# Editing a nanobody against a thioredoxin domain protein

The target is a thioredoxin domain protein from Pseudomonadota.

Target sequence: MQNTQMNKADIEQLKGLTVIEFGTNWCSYCQAAQAIIAKALLNYPNVKHIKIEDGKGQRLGRLYIVKLWPTLIFLKDGIELTRLVRPNNEQAISDALHQITNETSH

Starting nanobody, numbered sequentially along the chain like the target: QVQLVESGGGVVQPGRSLRLSCAASGSPGKKIAMGWYRQAPGKQRELVASIDLELGLINYADSVKGRFTISRDNSKNTMYLQMNSLKPEDTAVYYCYAKYMIGPLPYGRVFDSYWGQGTQVTVSS

All structures and binding effects described here are computed, and none has been measured.

## Ser113→Leu

Would Ser113→Leu tighten or loosen the grip on the target? Loosen it, the prediction says. In the starting design, Ser113 of the binder's CDR3 loop hydrogen-bonds to the backbone of target Pro45. Leucine is larger and has no hydroxyl, and either difference could matter. The variant has no reliable bound structure, so the start remains the running best.

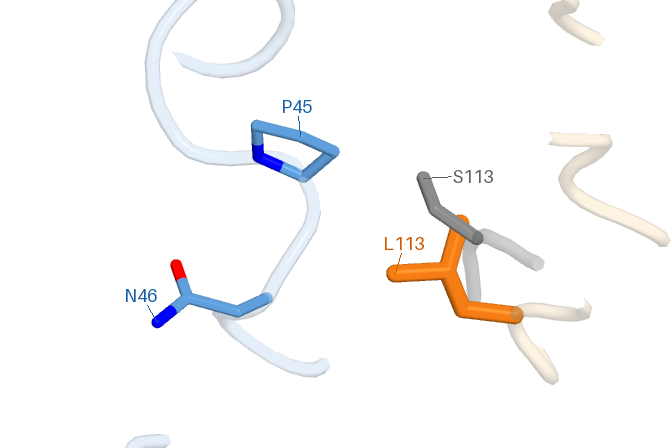
Ser113→Leu beside target Pro45 and Asn46, with the old side chain in gray, the new one in orange and target residues in blue. Dashes in these pictures mark polar contacts in a single prediction; the text follows the consensus of the predictions, so the two can differ.

## Ser113→Asp

Will Ser113→Asp let the binder engage the target more strongly? No, less strongly, as modelled. Aspartate is polar, but it cannot donate a hydrogen bond to the target's Pro45 carbonyl as serine can, and it adds bulk and charge. The placement is again uncertain, and the serine stays.

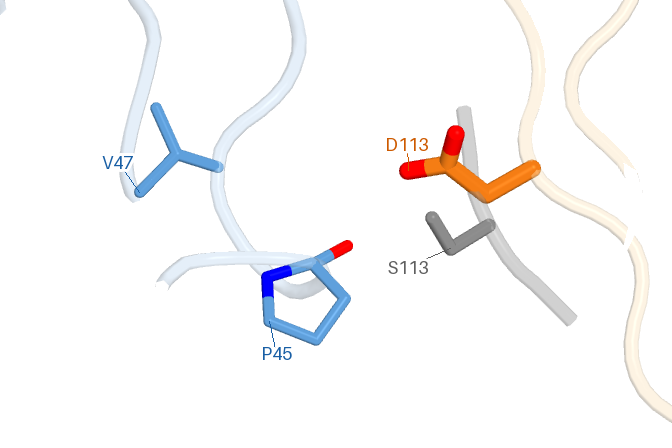
Ser113→Asp near target Pro45 and Val47.

## Asp112→Ala

How should the Asp112→Ala variant rank against the running best in binding the target? Below it, by prediction. Asp112 in CDR3 rests against target Lys48 and forms a salt bridge with it. Alanine has neither the charge nor the reach for this, which may explain why no convincing complex emerges. The edit is dropped.

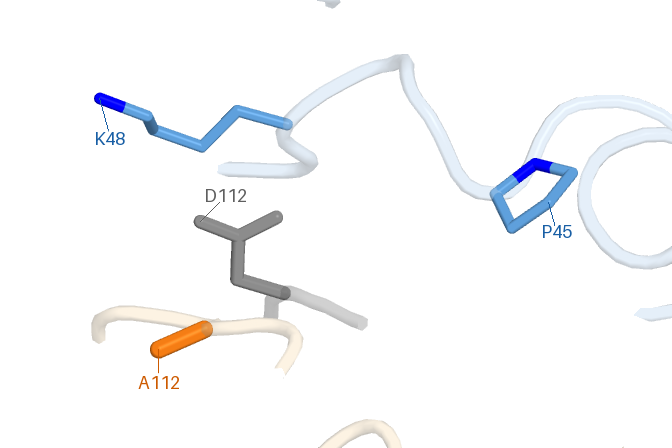
Asp112→Ala with target Pro45 and Lys48.

## Ser50→Lys/Phe111→Tyr/Ser113→Met

Would Ser50→Lys/Phe111→Tyr/Ser113→Met tighten or loosen the grip? The model expects a looser one. Ser50 in CDR2 only grazes target Leu42, while Phe111 in CDR3 pairs its backbone with target His49 and lies against His49 and Lys51. The variant alters both and removes the Ser113 hydroxyl. Its pose is too uncertain to single out a cause, and none of the edits is kept.

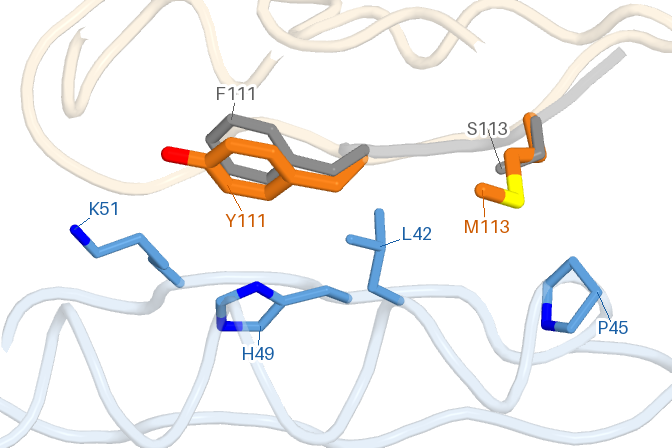
Phe111→Tyr/Ser113→Met with target Leu42, Pro45, His49 and Lys51.

## Tyr107→Gly

Will Tyr107→Gly let the binder engage more strongly? Yes, more strongly, in the prediction. Tyr107 in CDR3 only brushes target Thr4 and Gln5, whereas glycine makes a backbone hydrogen bond with target Glu53. Removing the ring may let the loop settle along the target's strand.

Elsewhere, binder Leu47 gains contact with target Leu42, and binder Leu55 with target Gln34 and Ala35. The Ser113 hydrogen bond disappears, so that bond is apparently dispensable. This variant becomes the running best.

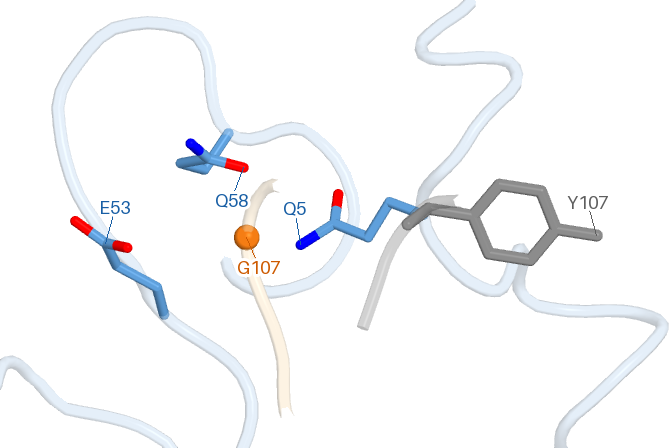
Tyr107→Gly, with the old binder laid onto the new pose, near target Gln5, Glu53 and Gln58.

## Lys31→Leu/Asp52→Ile/Leu57→Ile/Arg109→Glu

Where should Lys31→Leu/Asp52→Ile/Leu57→Ile/Arg109→Glu rank against the running best? Above it in predicted binding. In CDR2, Asp52 hardly reaches target Ala38, but isoleucine nestles against Ala38, Lys39 and Leu42. Binder Ile57 likewise turns a glancing contact with target Ala35 into packing on Ala35 and Lys39. Nonpolar side chains plausibly suit this helix, where even lysine offers a hydrocarbon stem.

In CDR3, Glu109 keeps the backbone bond to target Lys51 and adds a salt bridge where two positive charges used to meet. Position 31 in CDR1 has no lasting contact either way. Binder Tyr97 picks up target Leu42 as binder Asn59 loses it, and the Gly107 bond and Asp112 salt bridge lapse. All four edits carry forward, with the credit undivided.

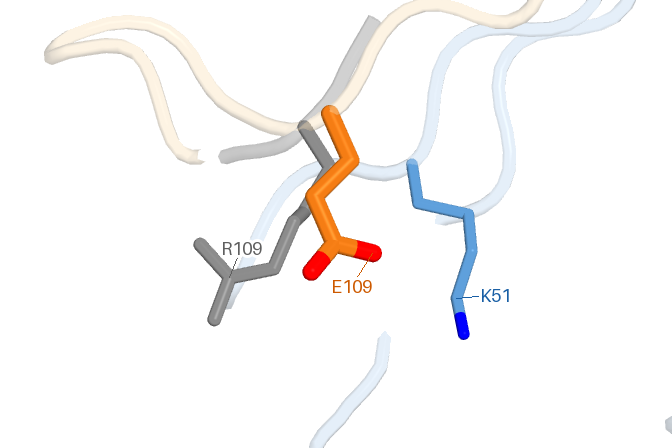
Arg109→Glu beside target Lys51.

## Gly107→Gln

Would Gly107→Gln tighten or loosen the grip? Likely neither, by computation. Both residues merely skim target Met6, Lys51, Ile52 and a neighboring N-terminal residue. The position seems to tolerate a flexible side chain without profiting from it, and glycine stays.

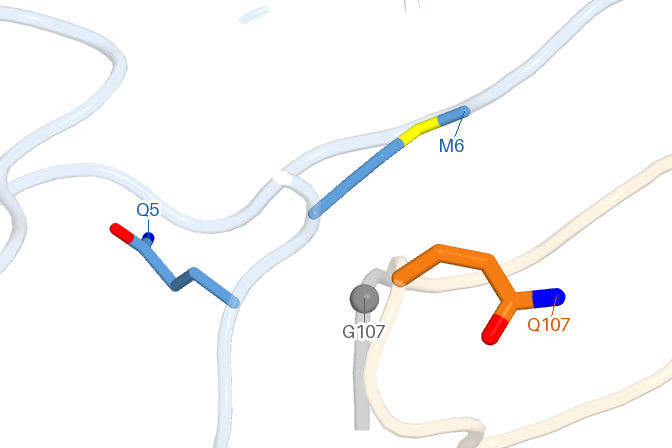
Gly107→Gln near target Gln5 and Met6.

## Ile52→Lys/Leu55→Arg/Phe111→Glu

Will Ile52→Lys/Leu55→Arg/Phe111→Glu let the binder engage more strongly? No, far less strongly, according to the model. Binder Ile52 and Leu55 cover the target helix from Ala35 to Leu42, and Phe111 covers target His49 and Lys51. Each becomes charged, and charges are costly to pull out of water. That probably contributes to the lack of a dependable pose, though the three effects cannot be separated. The running best stands.

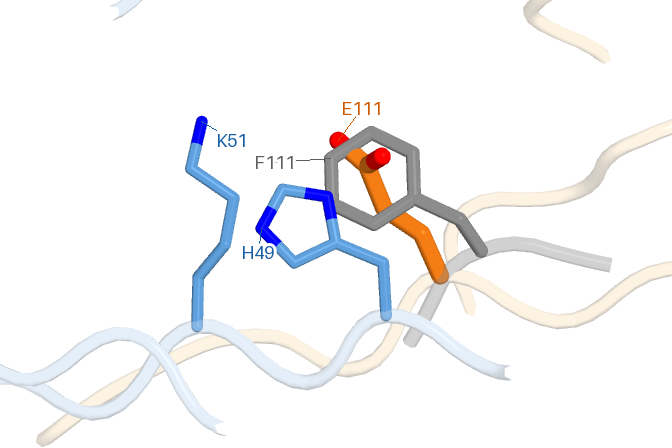
Phe111→Glu with target His49 and Lys51.

## Ser50→Met/Ile52→Lys/Asn59→Tyr/Val110→Met

How should Ser50→Met/Ile52→Lys/Asn59→Tyr/Val110→Met rank against the running best? Far below it in computed binding. Binder Met50 and Tyr59 both gain packing on target Leu42, and Met110 sits on target Ile50 as valine did. Binder Gly107 and Trp115 also gain hydrogen bonds.

However, Lys52 only grazes target Ala38, giving up isoleucine's broad hold on the helix, and binder Leu55 and Tyr97 lose their packing too. Lysine at 52 is common to this variant and the previous one, which makes it a suspect, although it is never tested alone. The edits are discarded.

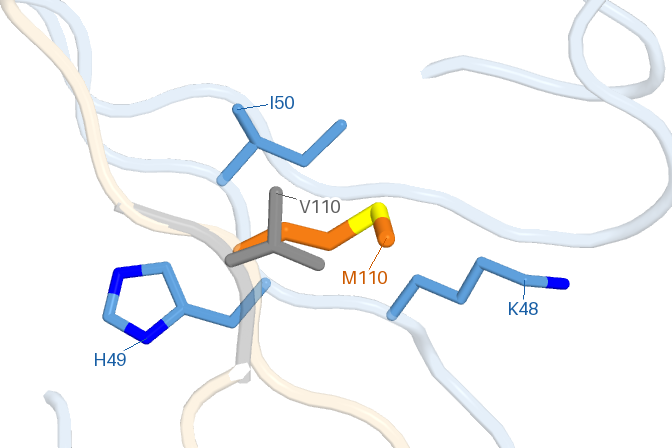
Val110→Met with target Lys48, His49 and Ile50.

## Leu55→Asp/Pro106→His/Gly108→Val

Would Leu55→Asp/Pro106→His/Gly108→Val tighten or loosen the grip? Tighten it, as predicted. In CDR3, His106 trades proline's contact with target Asn3 for a hydrogen bond to Thr4 and packing on Thr4 and Gln5. Val108 supplies a nonpolar side chain that meets target Met6, which glycine cannot do.

The binder's Gly107 bond and Asp112 salt bridge return, while Asp55 loses target Ala35 and Tyr97 loses target Leu42. All three edits enter the running best, though a net gain does not mean that each one helps.

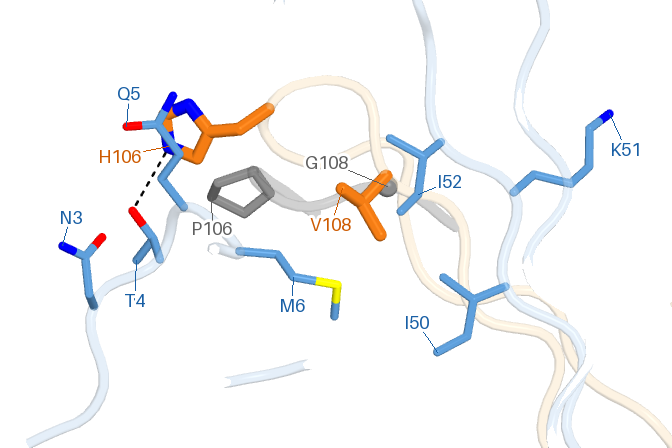
Pro106→His/Gly108→Val with target Asn3 to Met6 and Ile50 to Ile52.

## Asn59→Trp/Asp112→Gln/Ser113→Phe

Will Asn59→Trp/Asp112→Gln/Ser113→Phe let the binder engage more strongly? No, the prediction is for much weaker binding. Gln112 lacks the charge that pairs with target Lys48. Large rings replace Ser113, which here bonds to the target's Pro45 backbone, and Asn59, which lightly touches target Lys39 and Leu42. Crowding and the lost charge are both plausible causes, but there is no trustworthy structure to decide between them. Nothing carries forward.

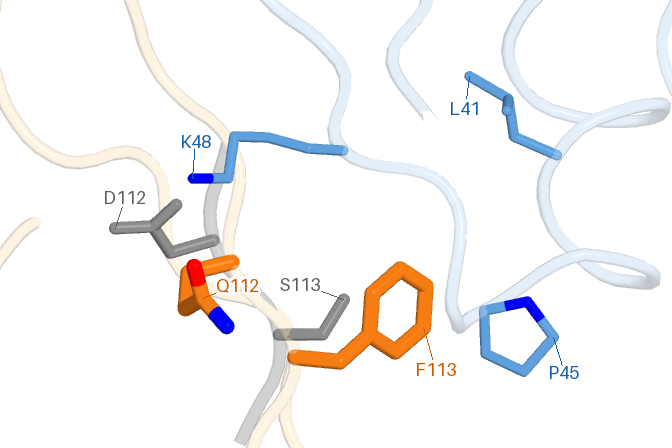
Asp112→Gln/Ser113→Phe with target Leu41, Pro45 and Lys48.

## His106→Pro

Where should the His106→Pro reversion rank against the running best? About level in modelled binding. Proline gives up the hydrogen bond and packing at target Thr4 and Gln5, but binder Leu105 moves onto Thr4, Gln5 and Met6, perhaps compensating. Histidine stays, though it seems unlikely to explain the earlier gain by itself.

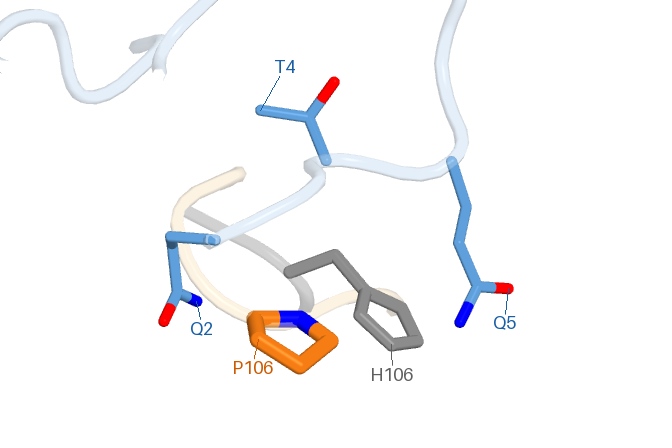
His106→Pro near target Gln2, Thr4 and Gln5.

## Asp55→Leu

Would Asp55→Leu tighten or loosen the grip? It is expected to tighten it. Aspartate has no stable partner on the target, while leucine rests on Ala35. Its CDR2 neighbors follow: Ile52 regains target Lys39, and Ile57 regains Ala35 and Lys39. The Ser113 hydrogen bond drops out again.

This single edit supports the idea that the helix prefers a nonpolar partner. It also suggests that Asp55 was a cost hidden by the accompanying CDR3 edits, with Val108 the likelier benefit. The variant becomes the running best.

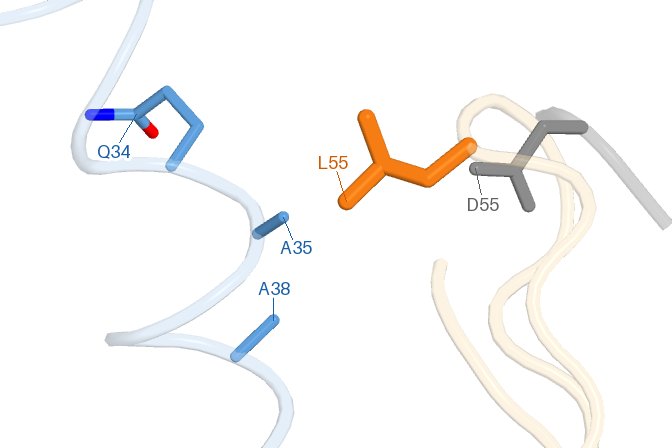
Asp55→Leu with target Gln34, Ala35 and Ala38.

## His106→Pro/Val108→Ile/Glu109→Gln

Will His106→Pro/Val108→Ile/Glu109→Gln let the binder engage more strongly? No, about as strongly, by prediction. Ile108 keeps target Met6 and also reaches target Ile52. Gln109 holds the backbone bond to target Lys51 but loses the salt bridge, and binder Leu105 again takes over the contacts that His106 made. The gains and losses may cancel, or each may be small. The running best is unchanged.

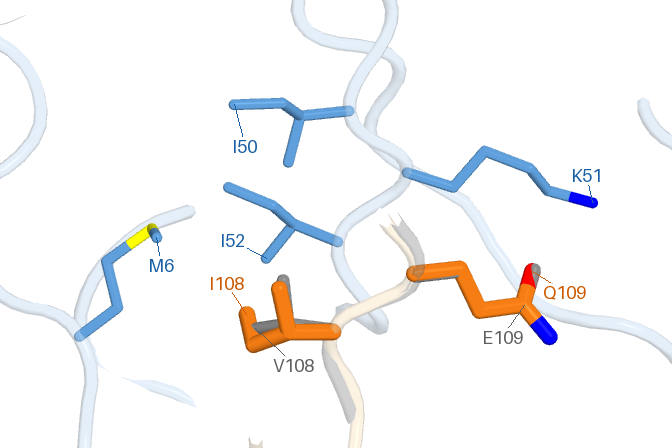
Val108→Ile/Glu109→Gln with target Met6, Ile50, Lys51 and Ile52.

## Ser50→Thr/Tyr97→Gln/Leu105→Val/Gly107→Ile

How should Ser50→Thr/Tyr97→Gln/Leu105→Val/Gly107→Ile rank against the running best? Below it, the computation says. Tyr97 lies across target Leu42 and Pro45, and glutamine holds neither. Binder Ile52 and Ile57 also lose part of their hold on the helix.

Ile107 preserves the backbone bond to target Glu53, and position 105 stays out of steady contact. New contacts, including binder Thr50 and Asn59 on target Leu42, apparently fail to offset the lost packing. No single edit can be blamed, and all are dropped.

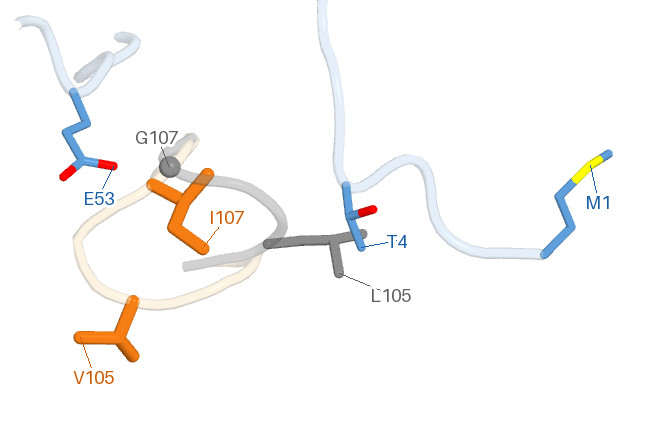
Leu105→Val/Gly107→Ile with target Met1, Thr4 and Glu53.

## Leu105→Phe

Would Leu105→Phe tighten or loosen the grip? Probably neither, in the model. Neither side chain makes a persistent target contact from this CDR3 position, so the extra nonpolar surface seems to go unused. Leucine stays.

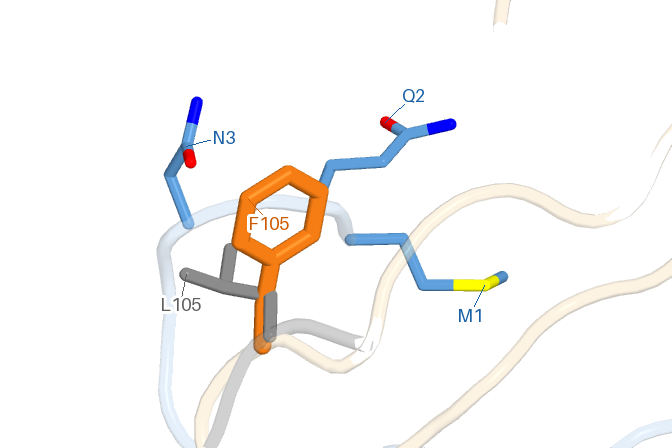
Leu105→Phe near target Met1, Gln2 and Asn3.

## What this target wants from a binder

The best design overall is the Asp55→Leu variant, with a confidently modelled interface and far better predicted binding than the start. Relative to the start, it carries Lys31→Leu/Asp52→Ile/Leu57→Ile/Pro106→His/Tyr107→Gly/Gly108→Val/Arg109→Glu.

Final sequence: QVQLVESGGGVVQPGRSLRLSCAASGSPGKLIAMGWYRQAPGKQRELVASIILELGIINYADSVKGRFTISRDNSKNTMYLQMNSLKPEDTAVYYCYAKYMIGPLHGVEVFDSYWGQGTQVTVSS

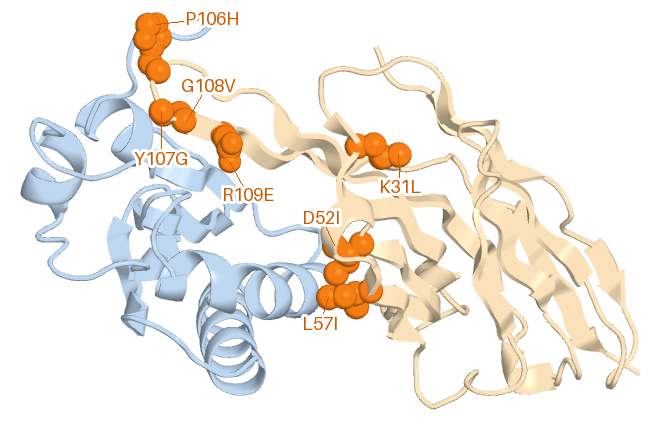
The whole final complex, with the target in pale blue, the binder in pale orange and side chains that differ from the start as orange spheres.

The predictions favor nonpolar cover for the target helix from Ala35 to Leu42, supplied by binder Ile52, Leu55 and Ile57. Binder Tyr97 and the framework residues Tyr37, Leu47 and Trp115 extend that cover over target Leu42 and Pro45.

They also favor a CDR3 that pairs with the target's strand, with backbone bonds from binder positions 107, 109 and 111 to target Glu53, Lys51 and His49. Along it, the preferred side chains are valine or isoleucine at 108 against target Met6, valine at 110 against Ile50, and phenylalanine at 111 over His49 and Lys51. Glutamate at 109 complements target Lys51, though its charge may be optional. Glycine or glutamine serves at 107, and positions 105 and 106 look forgiving.

The predictions argue against charges at binder positions 52 and 55, tyrosine at 107 and, less certainly, losing the rings at 97 and 111. They also favor leaving Asp112 and Ser113 alone: every variant that replaces either is predicted to bind less well, even though their polar contacts come and go.